# Side-chain substitutions in a minibinder against a bacterial cyclophilin-like domain

A surface that mixes aromatic rings with charged groups and exposed backbone poses a double problem: a binder must cover the nonpolar parts without leaving the polar ones deprived of both water and a partner. The site studied here, formed by strands and loops of a bacterial cyclophilin-like domain-containing protein, was of this kind.

Target sequence: MKIQLSAGQTVLTATLLDNPTSRDFMALLPLTLTLKDYARTEKISDPPRKLSTEGAPPGSNASAGDITLYAPWGNLAIFYKDFGYASGLIPLGRIDSGVDMLAHLEGDVTFERIED

Starting minibinder, 94 residues: MKIPLEVVDKNGEIYEAEVEISDEEIKEFEKKEDPVFALRDFMYKLLEENGGKLKVKALNEDGEEEIVELVKGKVAFRASKTKDGNLKIQALIQ

Here is the predicted structure of the unmutated complex.
Amino acid sequence: MKIQLSAGQTVLTATLLDNPTSRDFMALLPLTLTLKDYARTEKISDPPRKLSTEGAPPGSNASAGDITLYAPWGNLAIFYKDFGYASGLIPLGRIDSGVDMLAHLEGDVTFERIED
Amino acid sequence: MKIPLEVVDKNGEIYEAEVEISDEEIKEFEKKEDPVFALRDFMYKLLEENGGKLKVKALNEDGEEEIVELVKGKVAFRASKTKDGNLKIQALIQ
């Protein structure tokens, strides 16, 4: 499933996985979230409600471009630098292109489904 | 072993510190199904064992030493393992 992230003139596309957590996130779209930088490695934001963790692996690896939920803190985490493994990290999808622009995304970003 | 501890305060300021964890405890973590979870759990136990407060000597972004206080109920920990296999701890002050 393809989605779009947009902020002003900046537009990125991403591909979501098909799992209970990603389906729960898709159910919220269209959604505007305020993205904030964390530790100069990722952009974070709290979804408006808790997302399902049904069937999630005990943890996962994340690299630059990965869209995840960090379940213990409850936030979306979109990585623009390589991170590594964390317990409770749930993969949701991946930015298709333009990962280098993620570091500069701050403020309100609109997530929406897109048609092929 | 000295494990990096990165602290981000509620203003987004970044501090670099370390936690000393005995090699014996690291070996015990590695016997578990999820050593990274064990490290995160250890940090919460360490906080409890110290009366709910930890004071850590850290370097701020200007390279100056400060004492940063981690408080039960106002800090959340995340542990990770880099692709090179190195353990790291992150703390978010809320």
């Amino acid at each position: 499933m393809k989605i779009q992230l947009s902020a002003g003139q900046t537009v990125l596309t991403a591909t979501l996985l098909d799992n209970p957590t990603s389906r729960d996130f898709m159910a919220l779209l269209p959604l505007t979230l305020t993205l904030k930088d964390y530790a100069r490695t990722e952009k974070i934001s709290d979804p408006p409600r808790k997302l399902s963790t049904e069937g999630a692996p005990p943890g996962s690896n994340a690299s630059a471009g990965d869209i995840t939920l960090y379940a213990p803190w409850g936030n979306l985490a979109i990585f623009y630098k390589d991170f590594g493994y964390a317990s409770g990290l749930i993969p949701l999808g991946r930015i298709d292109s333009g990962v280098d622009m993620l570091a500069h995304l701050e403020g309100d970003v609109t997530f929406e489904r897109i048609e092929d | 072993m000295k494990i990096p501890l990165e602290v981000v305060d509620k203003n987004g300021e970044i501090y670099e510190a370390e936690v000393e964890i005995s090699d014996e405890e690291i070996k015990e973590f590695e016997k578990k199904e999820d050593p990274v979870f064990a490290l995160r759990d250890f940090m919460y136990k360490l906080l409890e064992e110290n009366g709910g407060k930890l004071k850590v000597k850290a370097l701020n972004e200007d390279g100056e030493e400060e004492i940063v206080e981690l408080v039960k109920g106002k800090v959340a920990f995340r542990a990770s393992k880099t692709k090179d296999g190195n353990l790291k701890i992150q703390a978010l002050i809320q």

All structures and effects on binding described below were predicted by computation, and none was measured.

In the starting model, the binder's fifth and sixth strands lay against the target's Tyr38, Tyr70, Trp73 and Phe83. Its second helix met the target's Tyr85 and Ser87, while its first two strands approached the target segment from Tyr38 to Arg40. Each step introduced one mutation into the best design so far and was judged against that design.

## p.Ile14Met

When it came to p.Ile14Met, predicted binding stayed about where it was. Isoleucine in the binder's second strand rested against the target's Ala39 and Arg40, and methionine did likewise, while a backbone hydrogen bond appeared from binder Ala91 to target Tyr38. Either nonpolar side chain seemed able to cover this loop, and isoleucine was retained.

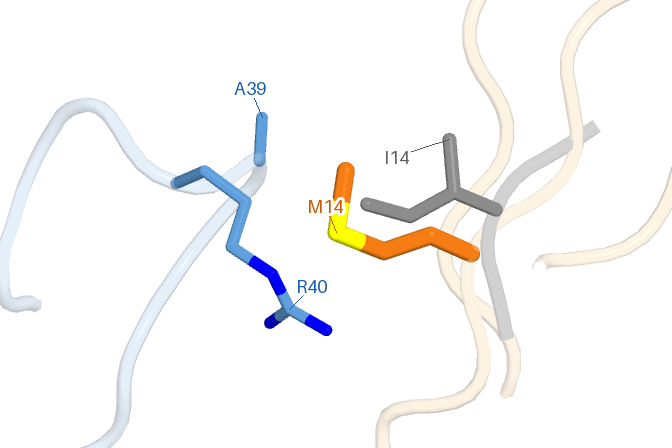
The p.Ile14Met mutation beside target Ala39 and Arg40, with the old side chain gray, the new one orange and target residues blue. Here and below, any dashes link polar atoms that lie close in one sampled model; the text counts only contacts that most of the models share.

## p.Gln90Arg

With p.Gln90Arg in place, predicted binding was far weaker than for the best design so far. Glutamine in the sixth strand had only grazed the target's Tyr38, Ala39 and Phe83. The variant could not be placed reliably on the target, so poor accommodation of a longer, charged side chain remained a conjecture. The mutation was dropped.

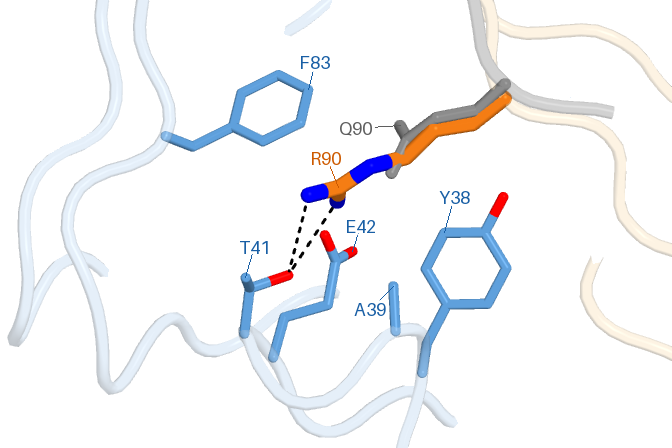
The p.Gln90Arg mutation with target Tyr38, Ala39, Thr41, Glu42 and Phe83.

## p.Glu6Leu

The p.Glu6Leu mutation greatly boosted predicted affinity and was carried forward. Glutamate in the first strand had made marginal contact with target Ala39; leucine lightly touched both that residue and target Tyr38, and the backbone of binder Ala91 gained a hydrogen bond to Tyr38. That bond had also appeared with p.Ile14Met without benefit, so it was unlikely to be the whole explanation. Removing a charge from the edge of a nonpolar patch may have lowered the cost of displacing water.

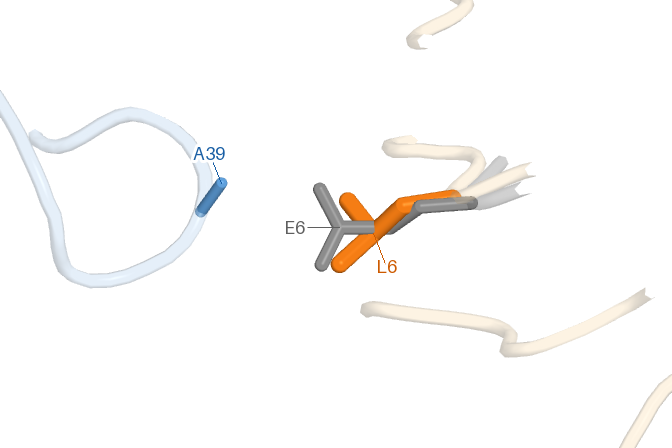
The p.Glu6Leu mutation beside target Ala39.

## p.Ser80Glu

In silico, the p.Ser80Glu variant's affinity was on par with the best design so far. Serine in the fifth strand lay against target Phe83. Glutamate kept that contact, reached target Gly84 and hydrogen-bonded to its backbone. Elsewhere, binder Arg78 met target Ala86, and binder Lys83 bonded to target Ser63. The cost of desolvating a carboxylate may have cancelled these gains, and the mutation was not kept.

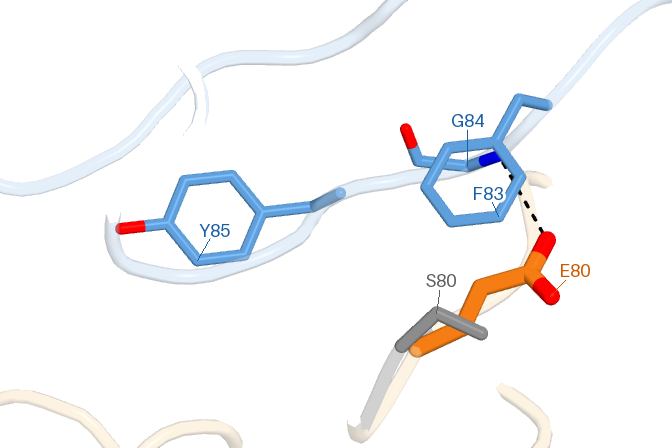
The p.Ser80Glu mutation with target Phe83, Gly84 and Tyr85.

## p.Lys81Tyr

For the p.Lys81Tyr variant, binding was predicted to deteriorate sharply. Lysine in the fifth strand had formed a backbone-to-backbone hydrogen bond with target Tyr85, whereas the variant yielded no trustworthy arrangement of the complex. Tyrosine offers the same backbone groups, so that bond alone did not explain the loss, although a bulky ring might have disturbed the strand pairing. Lysine stayed.

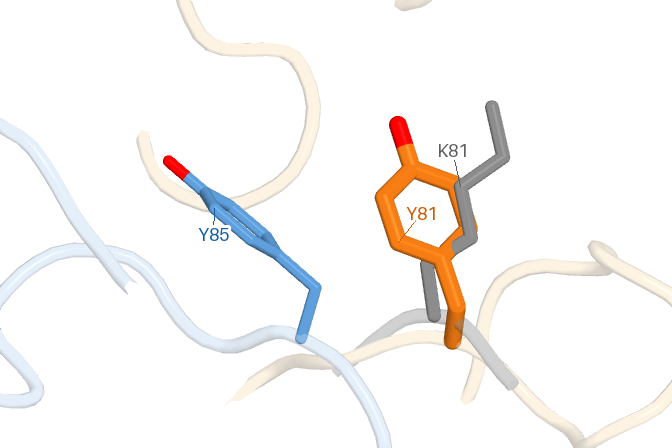
The p.Lys81Tyr variant laid onto the earlier design's pose, beside target Tyr85.

## p.Phe37Ile

As for p.Phe37Ile, modelled binding got worse. Phenylalanine in the second helix had touched target Ser87 and made a backbone hydrogen bond to it; isoleucine preserved only the packing. Backbone hydrogen bonds from binder Phe77 to target Trp73 and from binder Ala91 to target Tyr38 also disappeared, as did the contact of binder Gln90 with Tyr38. The β-branched residue may have shifted how the binder sat, and it was set aside.

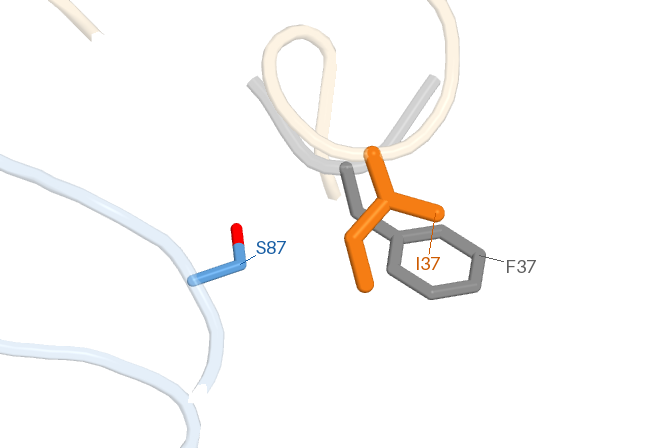
The p.Phe37Ile mutation beside target Ser87.

## p.Leu6Phe

With p.Leu6Phe in place, computed binding was much weaker than for the best design so far. Leucine had skimmed the target's Tyr38 and Ala39, but phenylalanine left the binder's placement uncertain. Hydrophobicity alone was apparently insufficient at this first-strand position, perhaps because a rigid ring fitted less readily. Leucine was kept.

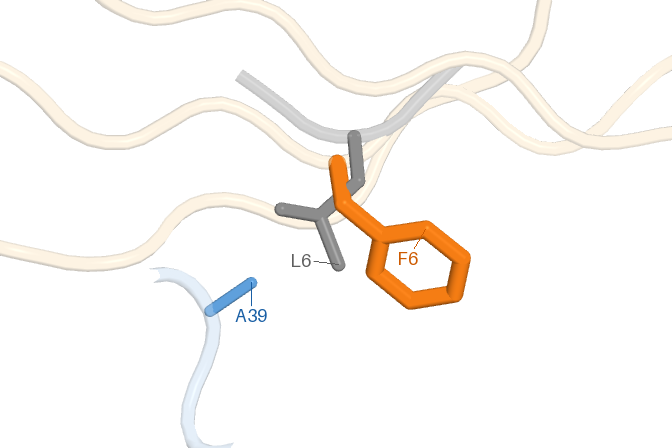
The p.Leu6Phe mutation beside target Ala39.

## p.Arg78Lys

The p.Arg78Lys mutation spared predicted affinity. Like arginine, lysine extended from the fifth strand past the target's Tyr70, Trp73 and Phe83 and formed a salt bridge with its Glu42, suggesting that either flexible cation suited this aromatic setting. Binder Asp34 gained packing and a hydrogen bond with target Tyr85, and binder Gln90 bonded to target Tyr38, but the backbone bonds from binder Phe77 and Ala91 were lost. With no net advantage, arginine remained.

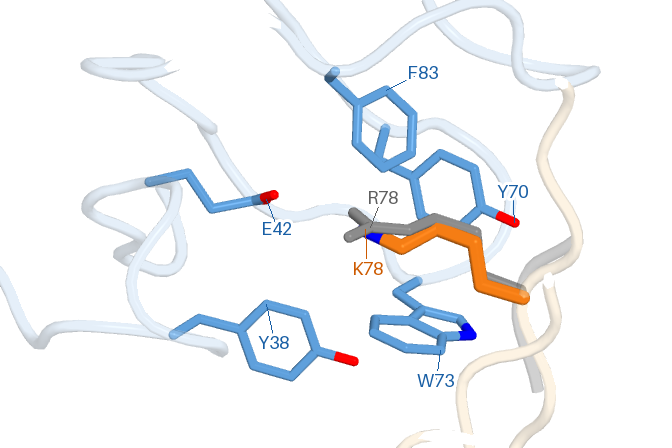
The p.Arg78Lys mutation among target Tyr38, Glu42, Tyr70, Trp73 and Phe83.

## p.Ile14Gln

In silico, the p.Ile14Gln variant's affinity declined steeply relative to the best design so far. Glutamine still lay against the target's Ala39 and Arg40. Binder Val8 lost contact with target Ala39, while binder Asp34 gained a hydrogen bond to target Tyr85. These small changes hardly accounted for the decline. Since methionine had been tolerated, the likelier cause was a polar amide where nonpolar cover was needed, and isoleucine stayed.

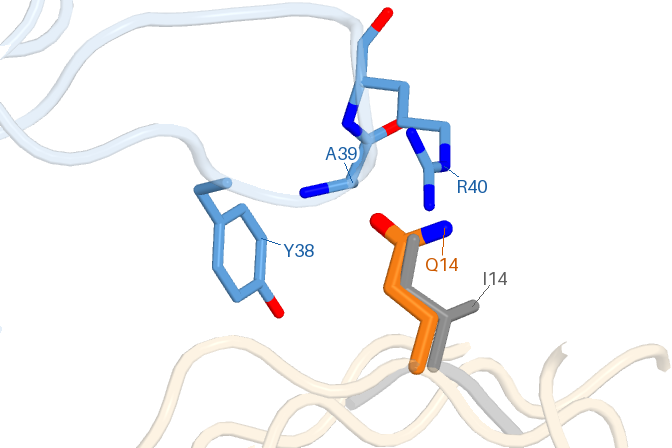
The p.Ile14Gln mutation with target Tyr38, Ala39 and Arg40.

## p.Ser80Met

For the p.Ser80Met variant, binding was predicted to improve, and the mutation joined p.Glu6Leu in the best design so far. Methionine met target Phe83, as serine had, and binder Lys83 gained packing against target Asp82. A flexible, polarizable thioether plausibly complemented the aromatic ring better than either a small hydroxyl or the carboxylate tried earlier.

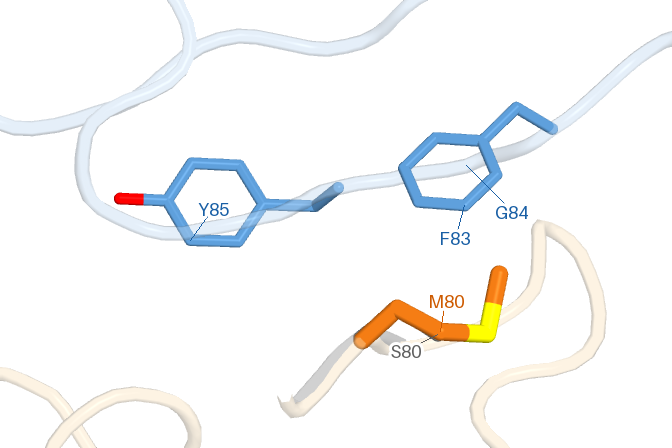
The p.Ser80Met mutation with target Phe83, Gly84 and Tyr85.

## p.Glu61Ile

When it came to p.Glu61Ile, predicted binding got much worse. Glutamate in a binder loop had formed a salt bridge with target Arg40, which isoleucine scarcely reached. Unlike the glutamate at binder position 6, this one had a charged partner, which probably explained why a nonpolar replacement had the opposite effect. It was retained.

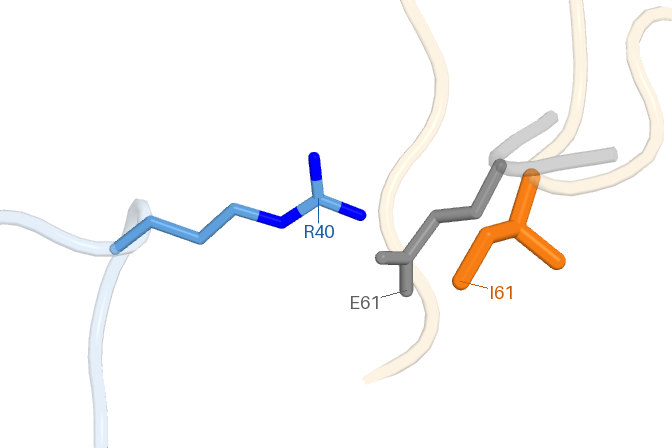
The p.Glu61Ile mutation beside target Arg40.

## p.Val36Leu

With p.Val36Leu in place, modelled binding was far stronger than for the best design so far, and the mutation was adopted. Both residues leaned from the second helix onto target Tyr85. The neighbouring binder Phe37 gained contact with target Pro72 while giving up its backbone hydrogen bond to target Ser87. Leucine reaches further than valine and is more favorable in helices, and either property could have contributed.

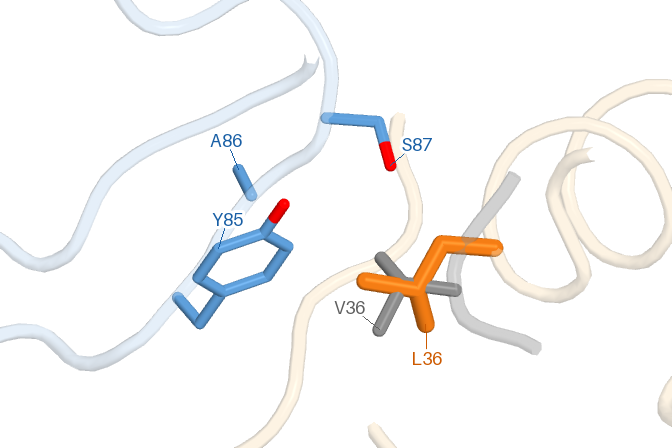
The p.Val36Leu mutation with target Tyr85, Ala86 and Ser87.

## p.Arg78Trp

The p.Arg78Trp mutation severely compromised predicted affinity and was discarded. Arginine had paired with target Glu42 amid the target's Tyr70, Trp73 and Phe83; with tryptophan, no dependable model of the complex emerged. Given the tolerance for lysine, loss of the positive charge, the bulk of the indole, or both were plausible causes.

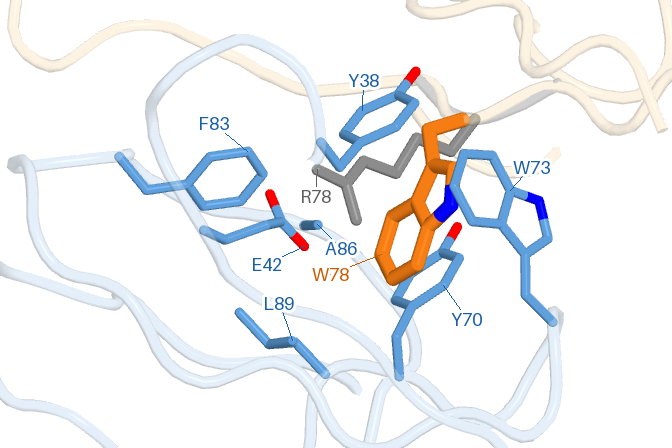
The p.Arg78Trp variant laid onto the earlier design's pose, among target residues including Glu42, Tyr70, Trp73 and Phe83.

## p.Phe37Tyr

In silico, the p.Phe37Tyr variant's affinity roughly matched that of the best design so far. Tyrosine preserved the ring's contacts with the target's Pro72 and Ser87 and added a hydrogen bond to the backbone of its Gly88. That bond may simply have replaced one to water, and phenylalanine was kept.

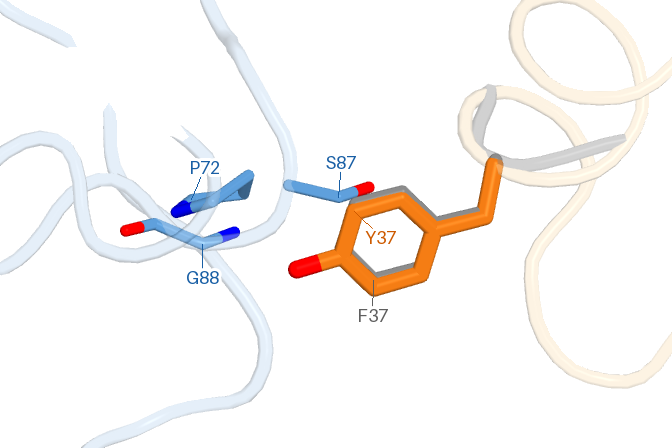
The p.Phe37Tyr mutation with target Pro72, Ser87 and Gly88.

## p.Gln90Met

For the p.Gln90Met variant, binding was expected to deteriorate. Glutamine by now rested against target Tyr38. Methionine contacted both Tyr38 and target Phe83, and binder Arg78 also came against Tyr38. The added contacts did not explain the decline, although the neutral amide may have suited a partly solvated position better. Glutamine stayed.

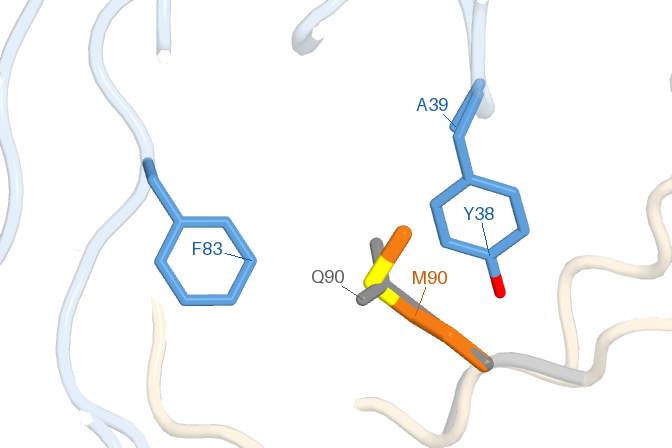
The p.Gln90Met mutation with target Tyr38, Ala39 and Phe83.

## p.Gln90Trp

As for p.Gln90Trp, computed binding got worse, and the mutation was not kept. Where glutamine had met target Tyr38, tryptophan spread across the target's Tyr38, Ala39, Thr41 and Phe83. Broader contact again brought no benefit. Together with the arginine and methionine variants, this suggested a preference for a moderately sized, uncharged polar side chain.

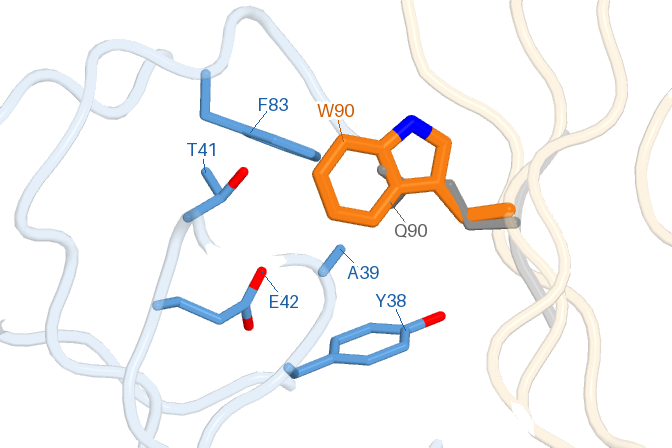
The p.Gln90Trp mutation with target Tyr38, Ala39, Thr41, Glu42 and Phe83.

## p.Glu6Leu, p.Val36Leu and p.Ser80Met together

The best design overall carried these three mutations. Its predicted binding was far better than that of the starting design, and its interface was modelled with confidence.

Final sequence: MKIPLLVVDKNGEIYEAEVEISDEEIKEFEKKEDPLFALRDFMYKLLEENGGKLKVKALNEDGEEEIVELVKGKVAFRAMKTKDGNLKIQALIQ

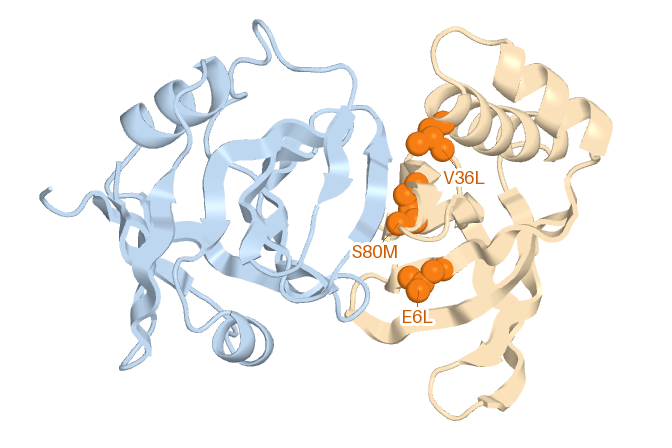
The whole final complex, with the target pale blue, the binder pale orange and the side chains that differ from the start as orange spheres.

## What the predictions favored

At the centre of the interface, the predictions favored a flexible cation, arginine or lysine, at binder position 78, pairing with target Glu42 among aromatic rings, and methionine at position 80 against target Phe83. Around them, binder Ala76 and Leu92 covered target Trp73, and the backbones of binder Phe77, Lys81 and Ala91 bonded to the target's Trp73, Tyr85 and Tyr38, respectively.

On the binder's helix, leucine was preferred at position 36 against target Tyr85, with phenylalanine or tyrosine at 37 near target Pro72 and Ser87. Around the target's Tyr38 to Arg40, the models favored leucine at binder position 6, isoleucine or methionine at 14, glutamine at 90, and glutamate at 61 to pair with Arg40.

The predictions argued against aromatic replacements at binder positions 6, 78, 81 and 90, glutamate at 6, glutamine at 14, isoleucine at 37, arginine or methionine at 90, and loss of the salt bridge at 61. Additional contacts were by themselves a poor guide: the predicted gains came from flexible nonpolar side chains placed beside nonpolar target surface, with the existing charge pairs left intact.